Designing a minibinder for an Aspergillus ankyrin

How can a small helical protein grip a surface that mixes charged arginines with oily side chains, many of them on loops? Charged groups need water or polar partners, while nonpolar ones favor burial. This site on an Aspergillus ankyrin presents both to a 92-residue minibinder.

Target sequence: MANEPPRRRSLLELPAEILQHSLGFLDEEELRRIVRDVEDLASHAKEVIKLRFREKNTYTLSDEAAVLERRGGRLPDNVLPTNHLRHPCEVPFVRAPDTIAGIIRTNNLEILKVLVDAGLDLMSFSMGGWRLLGLALAWGNEAIARYLIEKMKPEDLLYGVCRVGRRGEPPNFLTLAAYYSADIFRRMWQRVRRLPNWQAQITEVARYQLCRHADALLAWDLAEDGVDIAVCVLPFLGRNAWHAAAESNDNMDFFEYLYGRIPEAINNGSAENGRTPLMIAASEQWHDRTNVIRWMLRHGADPAIEVGGRTAAWFASAAHNFQLASLLSSSSSPYSESLRG

Starting binder: MYDEATMKLLKLLKKFLSKEDIEEFIDSIENGTLFEVAEEVEDKIEDSEDDDKKGKQEAYKYINALQQMFMGFDPDPKEVAKAFKKNFKKLQ

Computed backbone of the complex, before any changes:
């Protein structure tokens, strides 16, 4: 083993300063690709990005904000939690992934961490009234949302996310999380639950939205802290927690929770159009609600109630759920009532 | 349909706003400009010489609930506007 041939010098044996100087000729998109794709150079590319941000603010937060505010904000339809809203918190088009909004849009958590380490203020960015966390939630980027929730001050999680209702109590990040995810809501709530007046930030709409996807554990934990999501009734629509659960909640333990809290409301018609929770479950086209409907029938949901001569079975047929419509029709029979017994 | 909540909001609006401002608000529901007009309406309520701060805050809460209904539920704008028009005539 004497006299081994001289080793080839690898690029990675160069001093960090030389590698970072060389990477300094790349644009932001090229640096991001190196961070993603070239493990041996990723730490050096991150350092270049950090230094550029500190020196020139090259992610151009102020320039982006000025452009975005002039054009207004619009989120693409497929990223809004409620993507059919005829409303106002439009996020402007993001031209390139080298913007802050572009980093959130493309779910690039590693670059976001670099910018935060470089001094990015999580509350100074605004795009059509949306802050970074609001965009992460609206675009469904859960990993970024969790990261931001842990890095933000708890007080900032109660900050208004758009101009809607600015005098009456605008939606805040906690309210927005209620639209998006029970798991994200719990993470935020654990951060804000020791702040004064956090309970007041849980509006009737937020309570309703939580009932669409909460489990019983979250409901019990909130009730122990003074927020009972089961006792919500939406203004104007007159929908209650049973309507919300029937619409989209898959957690059967949450239905047991409601049955223990408001069993008398299981057949209430909404003020909007008289529809019962069972009719709402029957109308669902995108998710199989059969187990929920069977449970509700066993717990006093009345399939014979009519609105305009139409029963839950009619709504199931209109939604093309024909096996479910058959189930609901047989449950309306006088013989079916006696057998339930 | 919607009658209780629309009547409640209309009574509050009538206290602070002109008839013309209320009609513009109602029209905004049907024509899809609610969110822009609601901001103007809230500013006009705030600037009202009536100093009923509790009444103003309650008006804002009902305006906010209406906006949040459109954000989260996609109601038929014509049916909502119809309820407002019907109940506004009753207050005239």
């Amino acid at each position: 083993m004497a006299n081994e041939p001289p080793r080839r010098r690898s690029l990675l044996e160069l001093p960090a300063e030389i590698l970072q100087h060389s990477l300094g000729f790349l644009d932001e998109e090229e640096l991001r690709r190196i961070v993603r794709d070239v493990e041996d150079l990723a730490s050096h590319a991150k350092e270049v990005i950090k230094l550029r941000f500190r020196e020139k603010n090259t992610y151009t937060l102020s320039d982006e904000a000025a452009v975005l505010e002039r054009r207004g904000g619009r989120l693409p339809d497929n990223v809004l939690p409620t993507n059919h809203l005829r409303h106002p918190c439009e996020v402007p088009f993001v031209r390139a992934p080298d913007t802050i909004a572009g980093i959130i849009r493309t779910n690039n958590l590693e670059i976001l961490k670099v910018l935060v380490d470089a001094g990015l203020d999580l509350m100074s960015f605004s795009m059509g009234g949306w802050r970074l966390l609001g965009l992460a939630l609206a675009w469904g980027n859960e990993a970024i949302a969790r990261y931001l929730i842990e890095k933000m001050k708890p007080e900032d999680l109660l900050y208004g996310v758009c101009r809607v209702g600015r005098r009456g109590e605008p939606p805040n990040f906690l309210t927005l999380a209620a639209y998006y995810s029970a798991d994200i809501f719990r993470r935020m709530w654990q951060r804000v639950r020791r702040l004064p007046n956090w309970q007041a930030q849980i509006t009737e709409v937020a309570r309703y939205q939580l009932c669409r996807h909460a489990d019983a554990l979250l409901a019990w934990d909130l009730a122990e802290d003074g927020v009972d999501i089961a006792v919500c009734v939406l203004p104007f629509l007159g929908r209650n927690a049973w309507h919300a659960a029937a619409e989209s909640n898959d957690n059967m333990d949450f239905f047991e929770y409601l049955y223990g809290r408001i069993p008398e409301a299981i057949n209430n018609g909404s003020a909007e159009n008289g529809r019962t929770p069972l009719m709402i479950a029957a109308s669902e086209q995108w998710h199989d609600r059969t187990n929920v409907i069977r449970w509700m029938l066993r717990h006093g949901a009345d399939p014979a109630i009519e609105v305009g001569g139409r029963t839950a079975a009619w709504f199931a047929s209109a939604a093309h759920n024909f096996q479910l419509a058959s189930l609901l029709s047989s449950s309306s029979s006088p013989y079916s009532e006696s057998l339930r017994g | 349909m919607y009658d209780e909540a629309t009547m409640k909001l209309l009574k509050l609006l009538k206290k602070f706003l002109s008839k013309e401002d209320i009609e513009e608000f109602i029209d905004s529901i049907e024509n899809g400009t609610l969110f822009e007009v609601a901001e103007e309406v809230e500013d006009k309520i705030e600037d009202s010489e009536d100093d009923d701060k509790k009444g103003k805050q309650e008006a804002y809460k009902y305006i906010n609930a209406l906006q949040q209904m459109f954000m989260g539920f996609d109601p038929d704008p014509k049916e909502v506007a119809k309820a407002f028009k019907k109940n506004f005539k009753k207050l005239q």

All structures and outcomes here are computed rather than measured, with each effect resting on how a structure prediction model rates the interface. Each candidate is made from the best design so far and compared with it.

1. What does G72E do in the binder's fourth helix? Result: The candidate is less likely to bind, by the model, and is dropped. Gly72 only grazes target Thr82 and Tyr179. Glutamate rests against Tyr179 and hydrogen-bonds to target Gln209, while binder Asn64 loses contact with target Gly165. Partly burying a charge may cost more than the new bond repays.

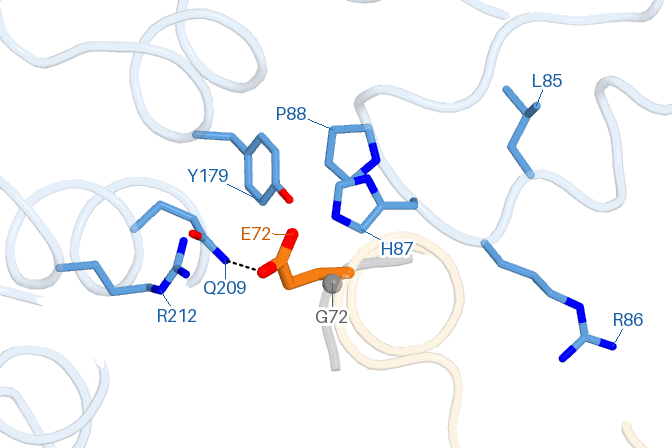
G72E near target Tyr179 and Gln209, with the old side chain gray, the new one orange and target residues blue. Dashes in these pictures mark polar contacts in a single prediction; the discussion ignores those that don't recur across predictions.

2. What follows from E39Q, which removes a charge in the third helix? Result: Predicted binding is about as likely as before, so Glu39 stays. Its salt bridge to target Arg163 gives way to packing and a hydrogen bond with that arginine's backbone, which may compensate.

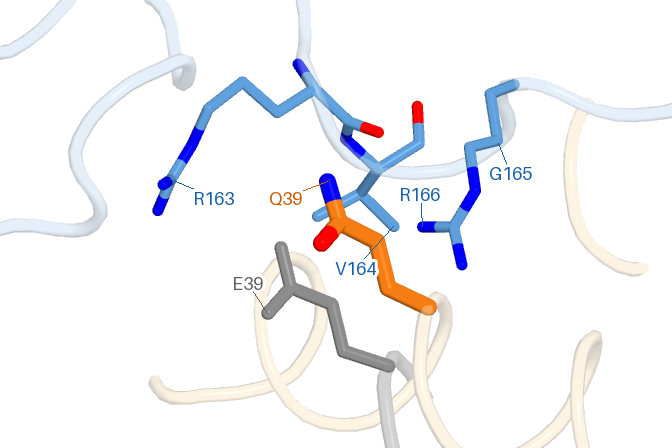
E39Q beside target Arg163 and Arg166.

3. How does the loop edit D74Q fare? Result: The model finds binding less likely, and the edit is discarded. Asp74 has no consistent partner on the target, and glutamine merely brushes target Asp77. These contacts do not explain the decline.

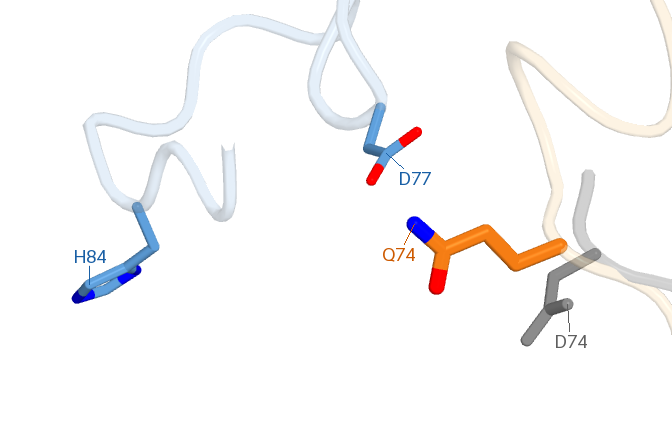
D74Q with target Asp77 and His84.

4. What happens when Y60F removes a hydroxyl in the fourth helix? Result: The modelled chance of binding is essentially unchanged, and Tyr60 remains. Either ring lies against target Arg167, suggesting that this contact does not need the hydroxyl.

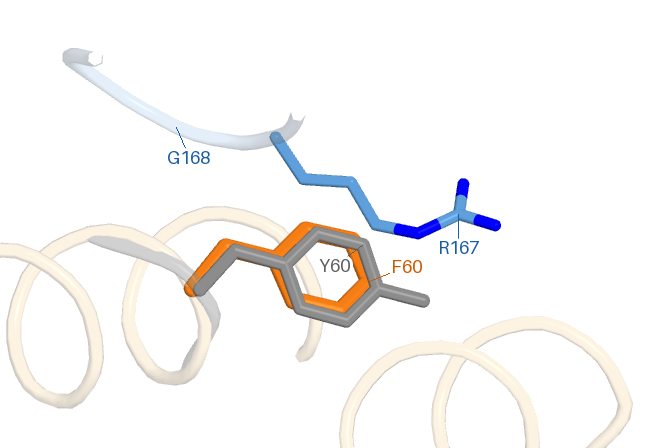
Y60F next to target Arg167 and Gly168.

5. What comes of A5L in the first helix? Result: This candidate is far less likely to bind, by the model, and is set aside. Ala5 sits against target Phe236, but with leucine the binder cannot be placed reliably. The larger side chain may not fit beside the ring, though there is no dependable structure to confirm this.

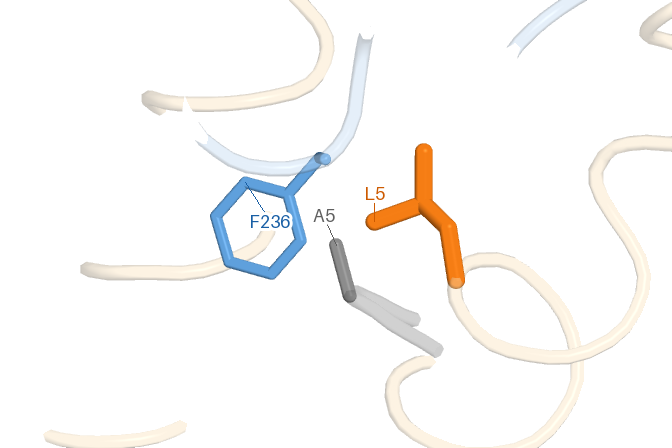
A5L with target Phe236.

6. How does Q67K affect the fourth helix's grip? Result: Binding becomes far less likely in the prediction, so Gln67 is retained. Glutamine touches target Val164 and hydrogen-bonds to the backbone of Gly165, whereas the lysine version has no trustworthy placement. Losing that bond and bringing positive charge toward an arginine-rich loop are plausible causes.

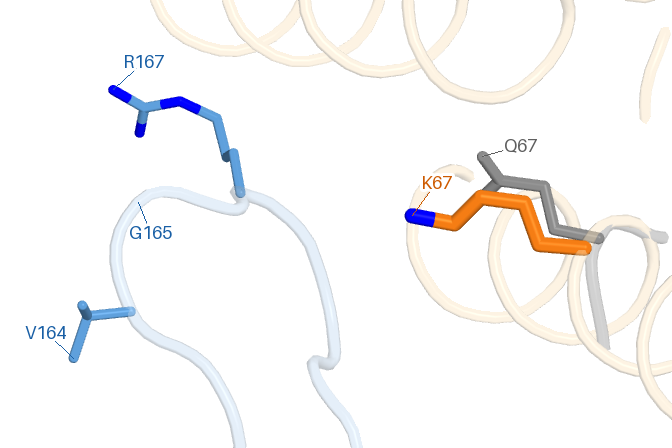
Q67K with target Val164, Gly165 and Arg167.

7. What is the effect of G72W in the same helix? Result: The candidate is far more likely to bind, by the model, and becomes the best design so far. Where glycine hardly reaches the target, tryptophan meets its Pro88, Pro171, Thr175, Leu176, Tyr179 and Val205. Binder Met71 gains contacts with target Cys162 and Pro171 and a backbone hydrogen bond to His87, although binder Asn64 leaves target Gly165. The broad ring probably fills a largely nonpolar pocket that glycine leaves empty and glutamate suits poorly.

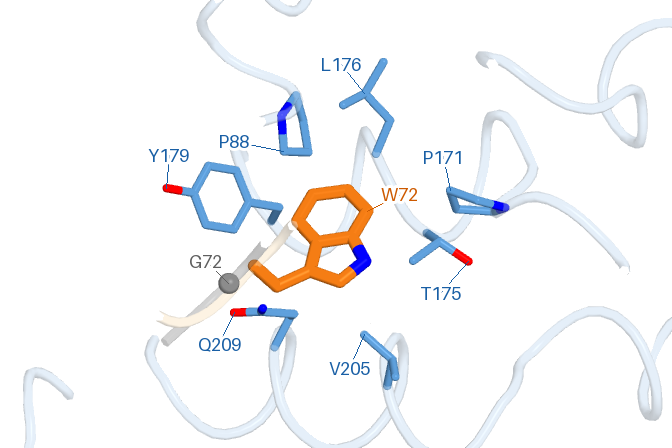
G72W among target Pro171, Thr175, Leu176, Tyr179 and Val205.

8. What if Y62E trades a ring for an acid in the fourth helix? Result: The model rates binding less likely, and Tyr62 stays. Both side chains only skim target Phe236, and binder Met71 loses its backbone hydrogen bond to target His87. Tyrosine may help support the binder's fold, but the contacts leave the cause unclear.

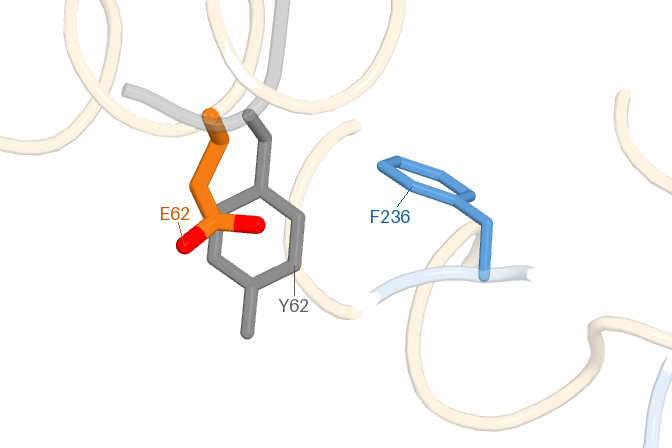
Y62E near target Phe236.

9. How does Q68E, further along that helix, compare? Result: It is about equally likely to bind, by the model, and is not adopted. Glutamate keeps glutamine's contact with target Pro171 and adds Val205, while binder Met71 and Trp72 reach target Leu85. These gains may be offset as binder Glu39 loses its salt bridge to target Arg163, and Met71 its bond to target His87.

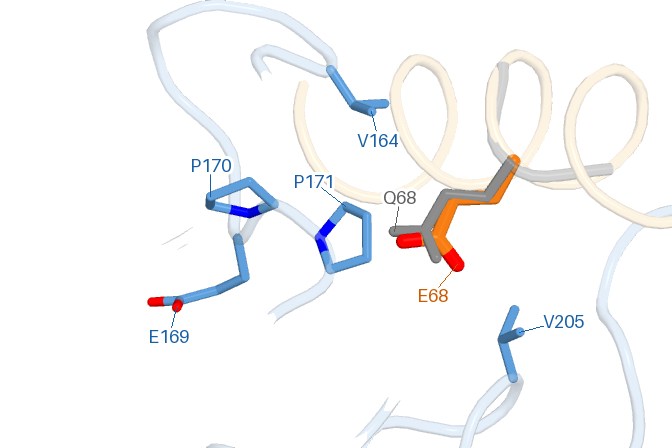
Q68E beside target Pro171 and Val205.

10. What does D3S change near the binder's amino terminus? Result: Binding is more likely, by the model, and the edit is carried forward. Neither aspartate nor serine keeps steady contact with the target, so the contacts do not explain the gain. Binder Met71 again loses its bond to target His87, which suggests that this bond is dispensable.

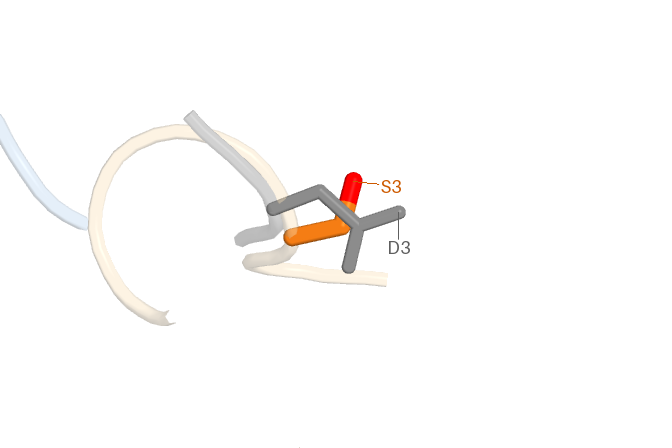
D3S, with no target residue close enough to draw.

11. What about M1K, at the start of the chain? Result: The predicted likelihood of binding holds about level, and Met1 stays. Lysine preserves methionine's contact with target Glu272 and adds Asn273, while binder Met71 reaches target Pro88. No salt bridge appears, and a chain end may be too mobile to profit from added contact.

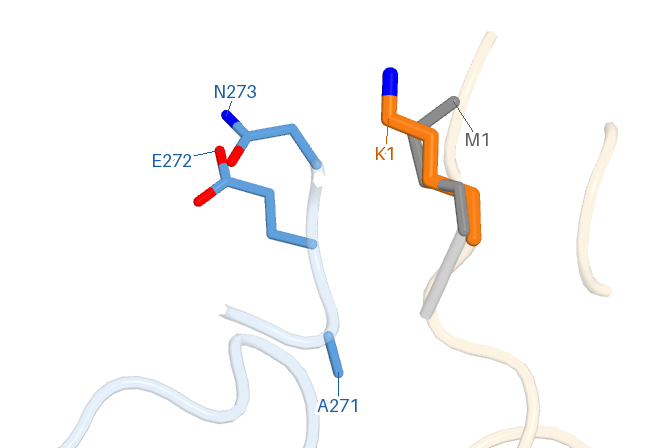
M1K near target Glu272 and Asn273.

12. Where does A65T, in the fourth helix, lead? Result: The model makes this candidate more likely to bind, and it becomes the best design so far. Threonine, like alanine, lies against target Pro235 and Phe236. Binder Leu9 now meets Phe236, and binder Met69 meets target Leu234. Binder Tyr2 trades its Phe236 contact and its backbone hydrogen bond with target Ala271 for packing against Ala271, while binder Met1 leaves target Glu272. The modest extra bulk may settle the helices more snugly around this nonpolar loop.

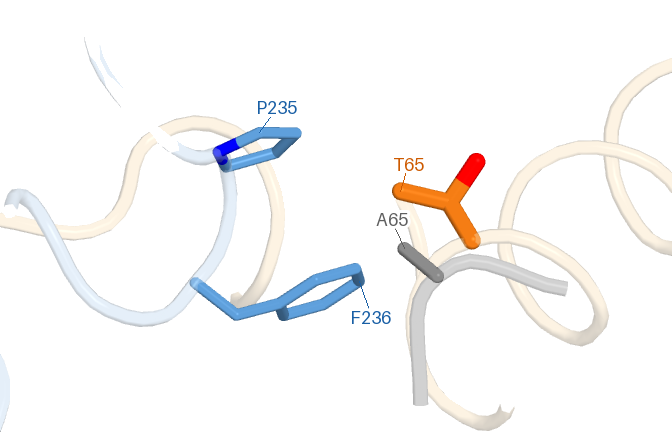
A65T against target Pro235 and Phe236.

13. What happens when W72L replaces the ring with a branched side chain? Result: Binding is less likely, by the model, so Trp72 is kept. Leucine retains target Tyr179 but gives up Pro171, Thr175, Leu176 and Val205. The binder shifts: its Phe35 and Met71 gain target Pro88 and Cys89, respectively, while its Glu39 loses a salt bridge to target Arg166 and its Glu42 a hydrogen bond to target Arg167. Being nonpolar seems insufficient without the size to span the pocket.

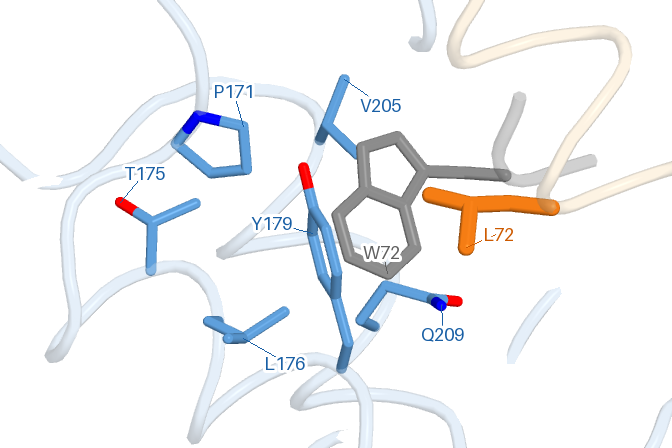
W72L among target Pro171, Leu176, Tyr179 and Val205.

14. Does shortening an acid in the third helix with E46D matter? Result: The model sees little difference in the chance of binding, and Glu46 remains. Packing against target Arg167 becomes a salt bridge, but binder Glu42 loses its hydrogen bond to that arginine's backbone. The changes may cancel.

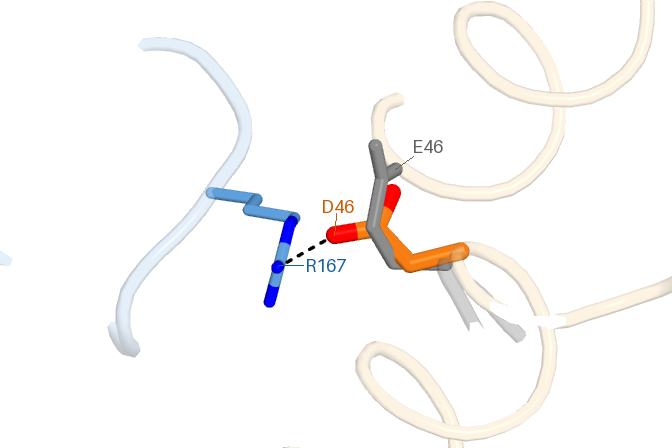
E46D beside target Arg167.

15. How does E79F play out in the fifth helix? Result: The candidate is roughly as likely to bind, by the model, and is not taken forward. Phenylalanine keeps glutamate's contact with target Glu272 and adds Asn273, while binder Phe35 gains target Pro88. The polar neighbors at this edge probably offer a ring little useful burial.

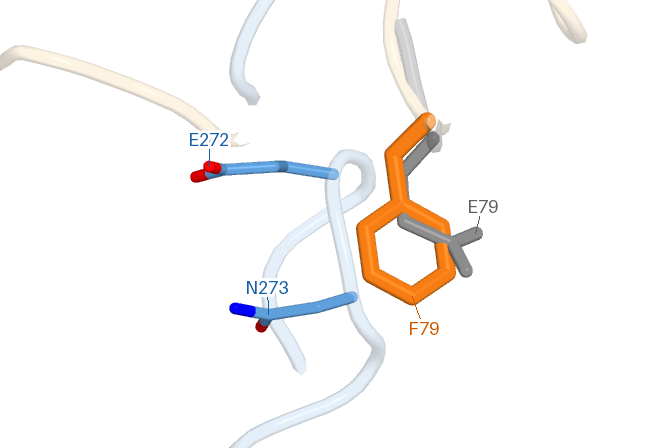
E79F near target Glu272 and Asn273.

16. What does P75W do in the loop after the fourth helix? Result: Predicted binding is far less likely, and Pro75 stays. Tryptophan keeps proline's contacts with target Leu237 and Glu272 and adds Phe236. However, binder Met69 parts from target Pro235, binder Phe73 parts from target Val205, and binder Asp76 loses its backbone hydrogen bond to Glu272. Added bulk or lost proline rigidity may dislodge these neighbors.

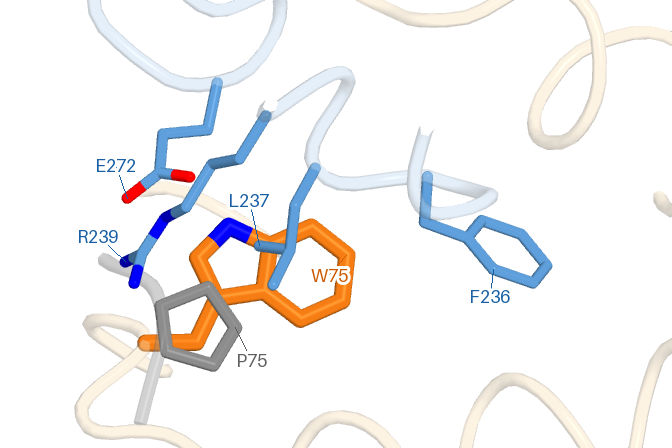
P75W with target Phe236, Leu237 and Glu272.

The best design overall carries D3S+A65T+G72W. By the model, it is far more likely to bind than the starting binder, and its interface is confidently predicted.

Final binder: MYSEATMKLLKLLKKFLSKEDIEEFIDSIENGTLFEVAEEVEDKIEDSEDDDKKGKQEAYKYINTLQQMFMWFDPDPKEVAKAFKKNFKKLQ

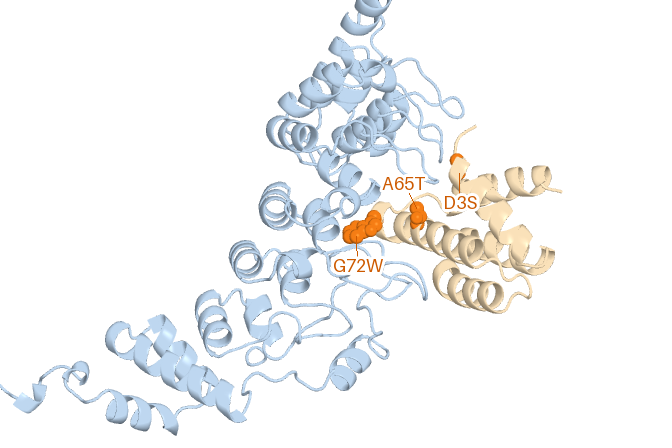
The whole final complex, with the target pale blue, the binder pale orange and the side chains changed by D3S+A65T+G72W as orange spheres.

What does this target want from a binder? The predictions favor a large aromatic side chain at binder position 72, where tryptophan spans the pocket lined by target Pro171, Thr175, Leu176, Tyr179 and Val205. They also favor close, mostly nonpolar packing around the target loop from Leu234 to Leu237, supplied by binder Ala5, Leu9, Thr65, Leu66, Met69, Phe73, Pro75 and Phe84. Within that patch, threonine is preferred to alanine at 65, while position 5 does better small and 75 as proline.

Against the target's arginine-rich loop, the favored design places acidic Glu39, Glu42, Asp43 and Glu46, an aromatic ring at 60, and neutral polar Asn64 and Gln67, with conservative edits tolerated at 39, 46 and 60. Serine is preferred to aspartate at binder position 3, for no evident reason. The predictions argue against lysine at 67, leucine at 5 and tryptophan at 75 most strongly, and also against glutamate at 62 or 72, a smaller replacement for Trp72, and glutamine at 74.